Mutations in a minibinder against a DUF5062 domain-containing protein

The target was a DUF5062 domain-containing protein from a Porticoccaceae bacterium.

Target sequence: MYMNKTDDDNELLKKALIIGSKYIRARGYGEIESHDSQKLKVEFIYKALVQDKLIQPLAKDKISDPAMRKKLILWISRTLPVKK

Starting binder sequence: SIRAFVREIRRRLRDESTPDAEVFDAARGLGRYLAENGLLDRLLEGPDPRDRLRRFAASMSVPQDADDPEMLRFVRRQLKRIFLGQ

Backbone model:
């Protein structure tokens, strides 16, 4: 079992951002680049998923909530259909 | 007309000194026009994700924080890709 929770969360985030970036590009929403902030990347992917009706919209303040971000990251990494 | 909006957006994009907010406002003008004419949803449902107006509709349908400078720069970058091929 990992004793460093922060490192595991970072790896899940990286995976979710890769999957989400591929999804939004394939759907024509745009491209995220490596220099874009983590906040921008997560928010843009989230908003695209809401637009495609793959997830329900969260309350505005809740997307900033770290716990809600973690749920979104897990959903993306495990559920979002990414073709490769 | 759509061509008039696109011409104005391209003009602002080519001028690197144009503030990001002015570029965003020009894009919002096109977005409103498309919405008012019932075209926004139809473009989003279009079959070709590479179609310029569909890509615009997709990018601008995402709620944007107009007070966030990073978001404004991001949107400008996407608009350059859509309308200038950059």
């Amino acid at each position: 079992m990992y004793m460093n929770k922060t490192d595991d969360d970072n790896e899940l985030l990286k995976k979710a951002l890769i999957i989400g970036s591929k999804y939004i590009r394939a759907r024509g929403y745009g491209e995220i680049e490596s220099h874009d902030s983590q906040k921008l990347k997560v928010e843009f992917i989230y908003k695209a998923l809401v637009q495609d009706k793959l997830i329900q919209p969260l309350a505005k303040d809740k997307i900033s909530d770290p716990a809600m971000r973690k749920k979104l990251i897990l959903w993306i990494s495990r559920t979002l259909p990414v073709k490769k | 007309s759509i061509r008039a909006f696109v011409r104005e957006i391209r003009r602002r994009l080519r001028d690197e000194s144009t503030p990001d907010a002015e570029v965003f406002d020009a894009a919002r003008g096109l977005g409103r026009y498309l919405a008012e004419n019932g075209l926004l949803d139809r473009l989003l449902e279009g079959p070709d994700p590479r179609d310029r107006l569909r890509r615009f509709a997709a990018s601008m349908s995402v709620p944007q924080d107009a007070d966030d400078p990073e978001m404004l720069r991001f949107v400008r970058r996407q608009l350059k890709r859509i309308f200038l091929g950059q």

All structures and binding effects here were computed rather than measured, and they could be mistaken.

Round 1. With histidine in place of the binder's Gln64, predicted binding went up. The glutamine, in the loop between helices 4 and 5, had only grazed the target's Phe44 and Lys47. Histidine settled against Phe44, plausibly because a flat ring suits an aromatic neighbor. The binder's Met71 also reached Phe44, while its Arg54 and Ala58 lost their contacts with the target's Arg27 and Tyr29, respectively. This variant became the current lead.

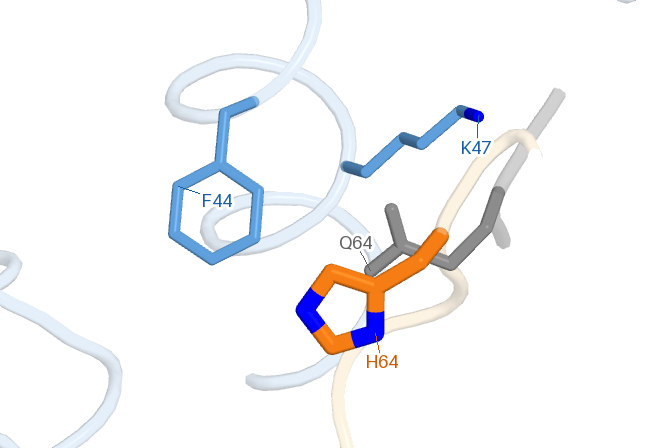
Histidine in place of the binder's Gln64, near the target's Phe44 and Lys47, with the old side chain gray, the new one orange and target residues blue. Here and below, any dashes link polar atoms that lie close in one sampled model; the text follows the consensus of the predictions, so the two can differ.

Round 2. The binder with glutamate in place of Ser59, in helix 4, was expected to bind far less avidly than the current lead. Serine had lain lightly beside the target's Gly28 and Tyr29. Glutamate stretched to the target's Phe44, and the binder's Met71 lost its contact with that ring. A carboxylate was probably a poor substitute for methionine against a nonpolar surface.

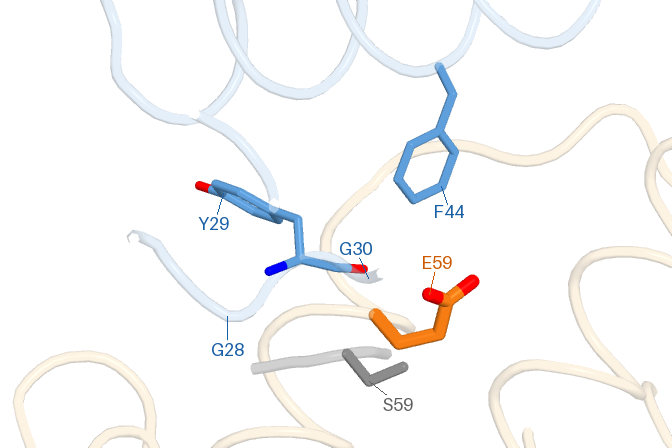
Glutamate in place of the binder's Ser59, with the target's Gly28, Tyr29, Gly30 and Phe44.

Round 3. With lysine in place of Glu70, in helix 5, the modelled binder held the target much less firmly. Glutamate had hydrogen-bonded to both the backbone and side chain of the target's Ser37 and rested against its Leu40. Lysine only brushed them, and the binder's Asp68 lost a salt bridge to the target's Lys39. The hydrogen bonds, which lysine could not accept, apparently mattered more than relieving the like-charge pairing with the target's Asp36.

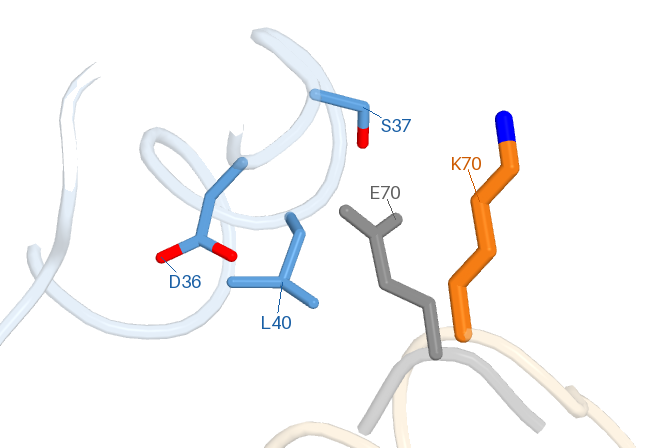
Lysine in place of the binder's Glu70, with the target's Asp36, Ser37 and Leu40.

Round 4. Histidine in place of Arg55, alanine in place of Ser61 and aspartate in place of Glu70 were compared together with the current lead, and the predicted advantage went heavily to the lead. Binder position 55 stayed at the fringe of the target's Gly28, and Ala61 leaned on the target's Gln51. Asp70 kept the negative charge but lost the hydrogen bonds to the target's Ser37. It may have been too short, though the combination left its share of the loss uncertain.

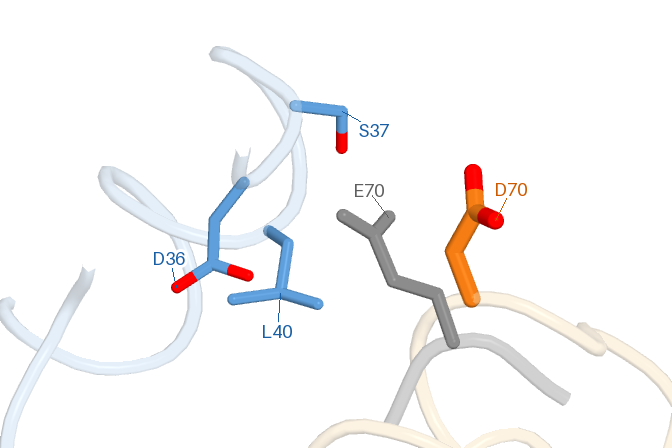
Aspartate in place of the binder's Glu70, with the target's Asp36, Ser37 and Leu40.

Round 5. The variant with serine in place of Arg54, glutamate in place of Ser59 and leucine in place of Val75 was predicted to bind far less avidly than the current lead. Binder positions 54 and 75 had no consistent contact with the target before or after. Glu59 again lay against the target's Phe44. That mutation had been costly alone in round 2, and its companions did not rescue it.

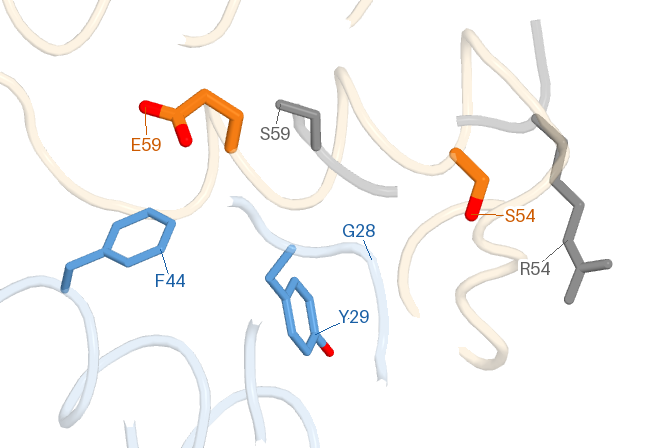
Glutamate in place of the binder's Ser59 and serine in place of its Arg54, with the target's Gly28, Tyr29 and Phe44.

Round 6. Isoleucine in place of Ala58, in helix 4, made a much weaker predicted binder. Alanine had skimmed the target's Arg27, Gly28 and Tyr29. Isoleucine pressed into the target's Tyr29, Phe44, Lys47 and Ala48, but the binder moved and its Val62 lost hold of Tyr29, Lys47 and Ala48. The larger side chain seemed to compete for a site that was already filled.

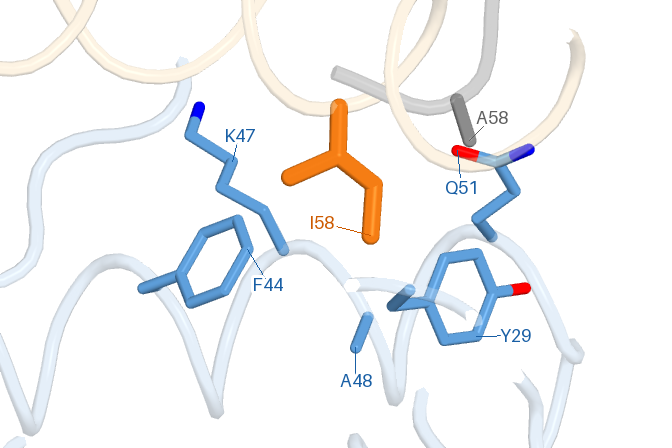
Isoleucine in place of the binder's Ala58, with the old binder laid onto the new pose beside the target's Tyr29, Phe44, Lys47, Ala48 and Gln51.

Round 7. When valine stood in place of Glu70, predicted binding fell steeply. The binder could not be placed reliably on the target, so no new contacts could be read. Valine had no way to reproduce glutamate's hydrogen bonds to the target's Ser37, which fitted the idea that they anchored helix 5.

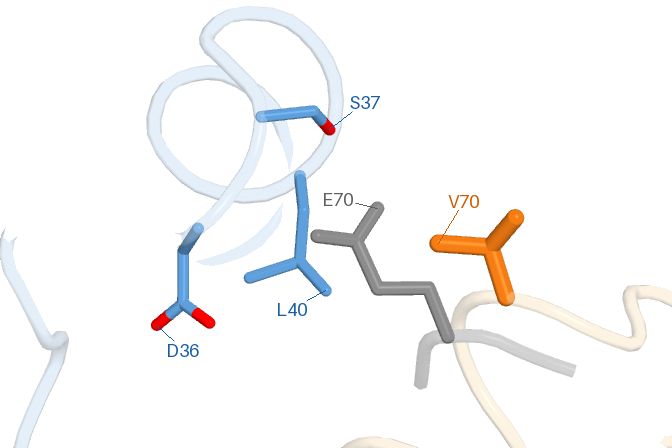
Valine in place of the binder's Glu70, with the target's Asp36, Ser37 and Leu40.

Round 8. The binder with aspartate in place of Ser59, valine in place of Met71 and histidine in place of Arg81 was expected to bind much less avidly than the current lead. Asp59 made only glancing contacts, and Val71 gave up methionine's contact with the target's Phe44. His81, shorter than arginine and mostly uncharged, lost the salt bridges to the target's Glu31 and Glu33. Any of these changes could have contributed.

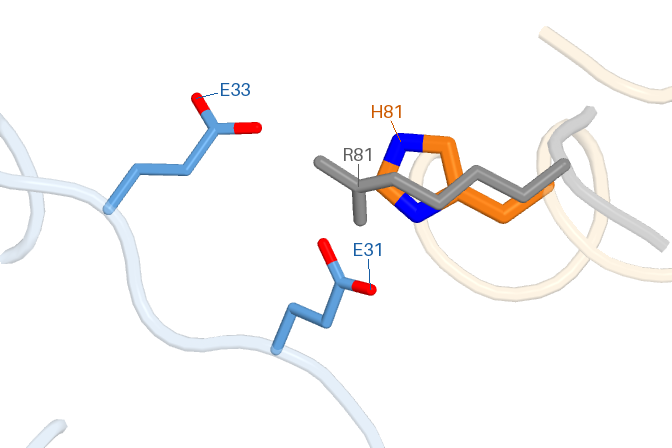
Histidine in place of the binder's Arg81, with the target's Glu31 and Glu33.

Round 9. With glutamine in place of Asp65, the modelled binder held the target less firmly. This loop residue went from faint contact with the target's Lys47 to faint contact with its Lys39. The binder sat differently, and its Met71 came away from the target's Phe44. Aspartate may have helped shape the loop or offered a loose attraction to Lys47, but its sparse contacts did not settle the matter.

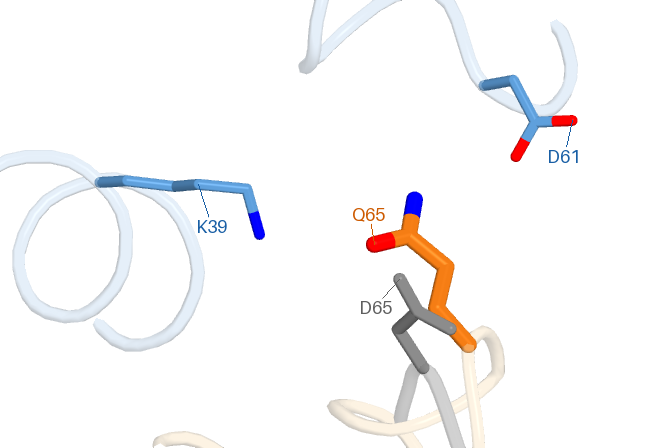
Glutamine in place of the binder's Asp65, with the old binder laid onto the new pose beside the target's Lys39 and Asp61.

Round 10. Set against the current lead, valine in place of Ala58 was at a large predicted disadvantage. Valine nestled among the target's Tyr29, Phe44, Lys47, Ala48 and Gln51. As with isoleucine, the binder was repositioned and its Val62 was drawn away from the target's Tyr29, Lys47 and Ala48. Even a modest branched side chain appeared too bulky here.

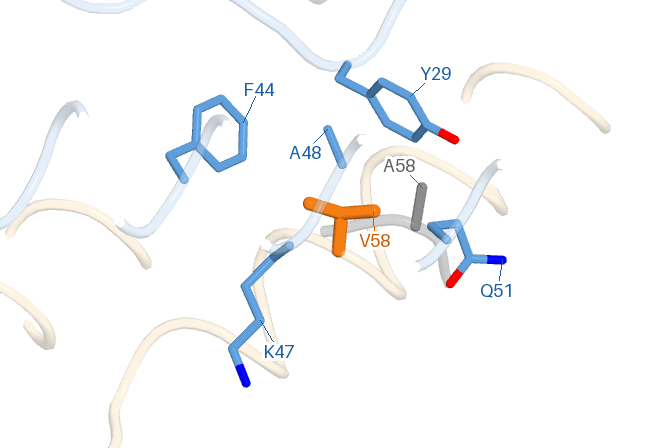
Valine in place of the binder's Ala58, with the old binder laid onto the new pose beside the target's Tyr29, Phe44, Lys47, Ala48 and Gln51.

Round 11. The variant with leucine in place of Arg12, glutamate in place of Asp41 and asparagine in place of Gln78 was predicted to bind more avidly than the current lead. Binder positions 12 and 41, in helices 1 and 3, had no lasting target contact in either form. Asn78, in helix 5, kept glutamine's contact with the target's Gly30 and its hydrogen bond to the backbone of Glu31. On helix 4, Ala58 now rested on the target's Gly28, Ser59 formed a backbone-to-backbone hydrogen bond with that glycine, and Ser61 hydrogen-bonded to the target's Gln51. The shorter amide may have let the binder seat more closely, but no mutation was tested alone. All three were carried forward in the new lead.

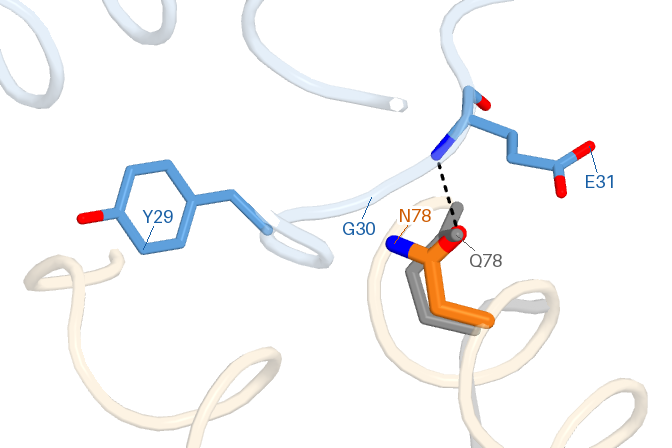
Asparagine in place of the binder's Gln78, with the target's Tyr29, Gly30 and Glu31.

Round 12. Alanine in place of Arg54, valine in place of Ser59 and isoleucine in place of Val62 together made a far weaker predicted binder. Position 54 still had no regular partner, and Ile62 touched the same target residues as valine had. Val59 lost the backbone hydrogen bond to the target's Gly28. The binder's Ala58, Ser61 and Met71 also parted from the target's Gly28, Gln51 and Phe44, respectively. Added bulk at 59 or 62 may have disturbed a close fit.

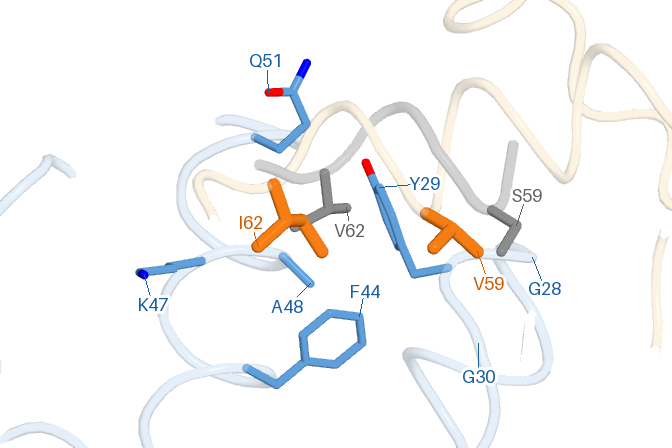
Isoleucine in place of the binder's Val62 and valine in place of its Ser59, with target residues including Gly28, Tyr29, Phe44 and Lys47.

Round 13. With proline in place of Ser61, leucine in place of Glu70 and lysine in place of Asn78, predicted binding dropped sharply. No dependable binding arrangement emerged. The original residues had hydrogen-bonded to the target's Gln51, Ser37 and Glu31, respectively. Neither proline nor leucine could supply such a side-chain bond, and proline may also have distorted the end of helix 4, but the effects could not be separated.

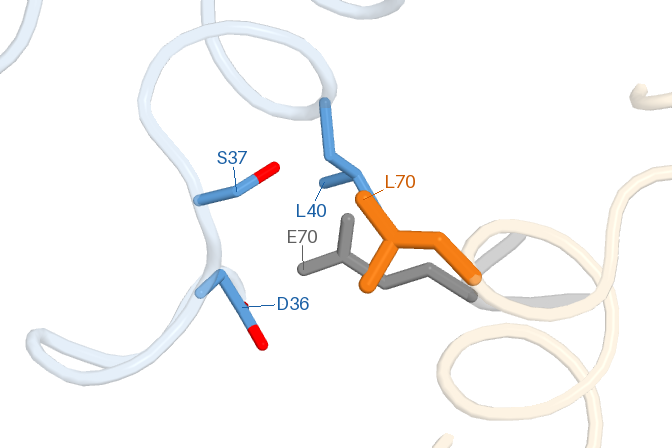
Leucine in place of the binder's Glu70, with the variant laid onto the earlier design's pose beside the target's Asp36, Ser37 and Leu40.

Round 14. The binder with tyrosine in place of Asp65 was expected to bind far less avidly than the current lead. Tyrosine lay along the target's Lys47, which aspartate had scarcely reached. However, the binder's His64 left the target's Phe44, and the hydrogen bonds from its Ser59 and Ser61 to the target's Gly28 and Gln51 disappeared. Together with round 9, this suggested that aspartate helped keep the loop and its neighbors in position.

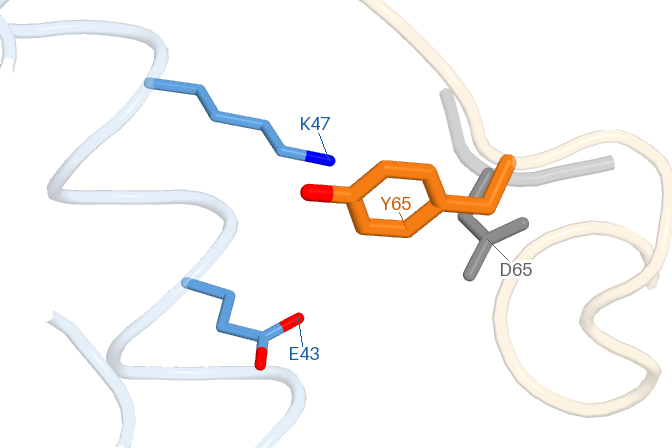
Tyrosine in place of the binder's Asp65, with the target's Glu43 and Lys47.

Round 15. With methionine in place of Val62, lysine in place of Arg77 and serine in place of Asn78, the modelled binder held the target much less firmly. Its placement was too uncertain to show contacts. Val62 had filled the target's patch around Tyr29 and Phe44. Arg77 had formed a salt bridge with the target's Asp36 and, like Asn78, a hydrogen bond to the backbone of its Glu31. Keeping broadly similar chemistry was not enough, perhaps because shape and reach also mattered.

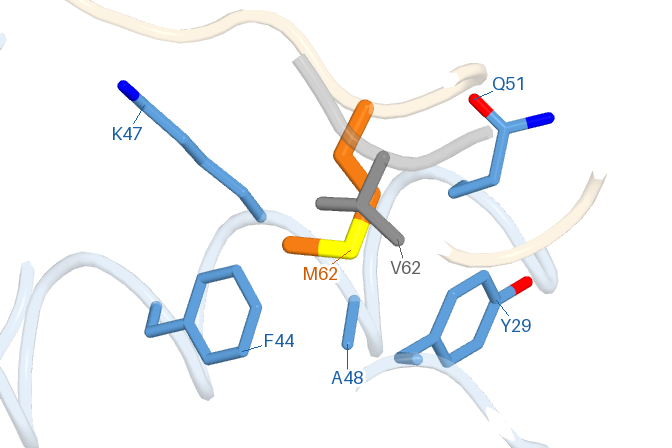
Methionine in place of the binder's Val62, with the target's Tyr29, Phe44, Lys47, Ala48 and Gln51.

Round 16. Alanine in place of Ser59, arginine in place of Glu70 and isoleucine in place of Arg81 were compared together with the current lead, and the lead had a wide predicted advantage. Ala59 retained the backbone hydrogen bond to the target's Gly28. Arg70 lost the hydrogen bonds to the target's Ser37, while Ile81 still touched the target's Glu31 but formed no salt bridge to it or to Glu33. These polar losses were the likelier causes, though neither was isolated.

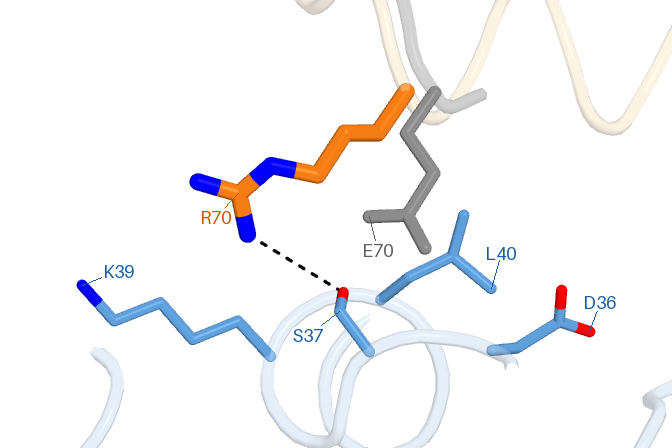
Arginine in place of the binder's Glu70, with the target's Asp36, Ser37, Lys39 and Leu40.

The best design was the lead from round 11, which carried histidine in place of Gln64, leucine in place of Arg12, glutamate in place of Asp41 and asparagine in place of Gln78. It was predicted to bind far better than the starting binder, with a confidently modelled interface.

Final binder sequence: SIRAFVREIRRLLRDESTPDAEVFDAARGLGRYLAENGLLERLLEGPDPRDRLRRFAASMSVPHDADDPEMLRFVRRNLKRIFLGQ

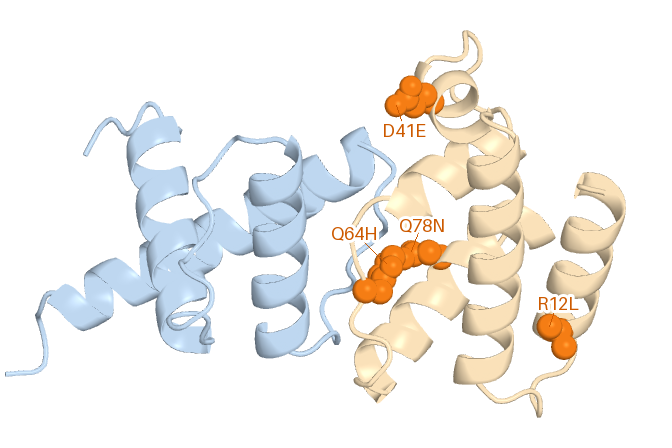
The whole final complex, with the target pale blue, the binder pale orange and the side chains that differ from the start shown as orange spheres.

Overall, the predictions favored snug nonpolar and aromatic contact around the target's Phe44, supplied by the binder's Val62, His64, Met71 and Phe74. Val62 also covered the target's Tyr29, Lys47 and Ala48, while Phe74, which was never varied, covered its Gly30, Ile32 and Leu40. Beside the target's Gly28, they favored small residues at binder positions 58 and 59.

Around that core, the predictions favored polar side chains of the right reach. The binder's Glu70 bonded to the target's Ser37, and every variant that replaced it fared far worse. The binder's Arg77 and Arg81 paired with the target's acidic Glu31, Glu33 and Asp36, its Asn78 bonded to the Glu31 backbone, and its Ser61 bonded to Gln51, although these positions were only varied in combinations. The changes to avoid in the binder were branched bulk at 58, glutamate at 59, and replacement of Asp65 or Glu70. A side chain that gained contacts of its own was often disfavored when its neighbors lost theirs.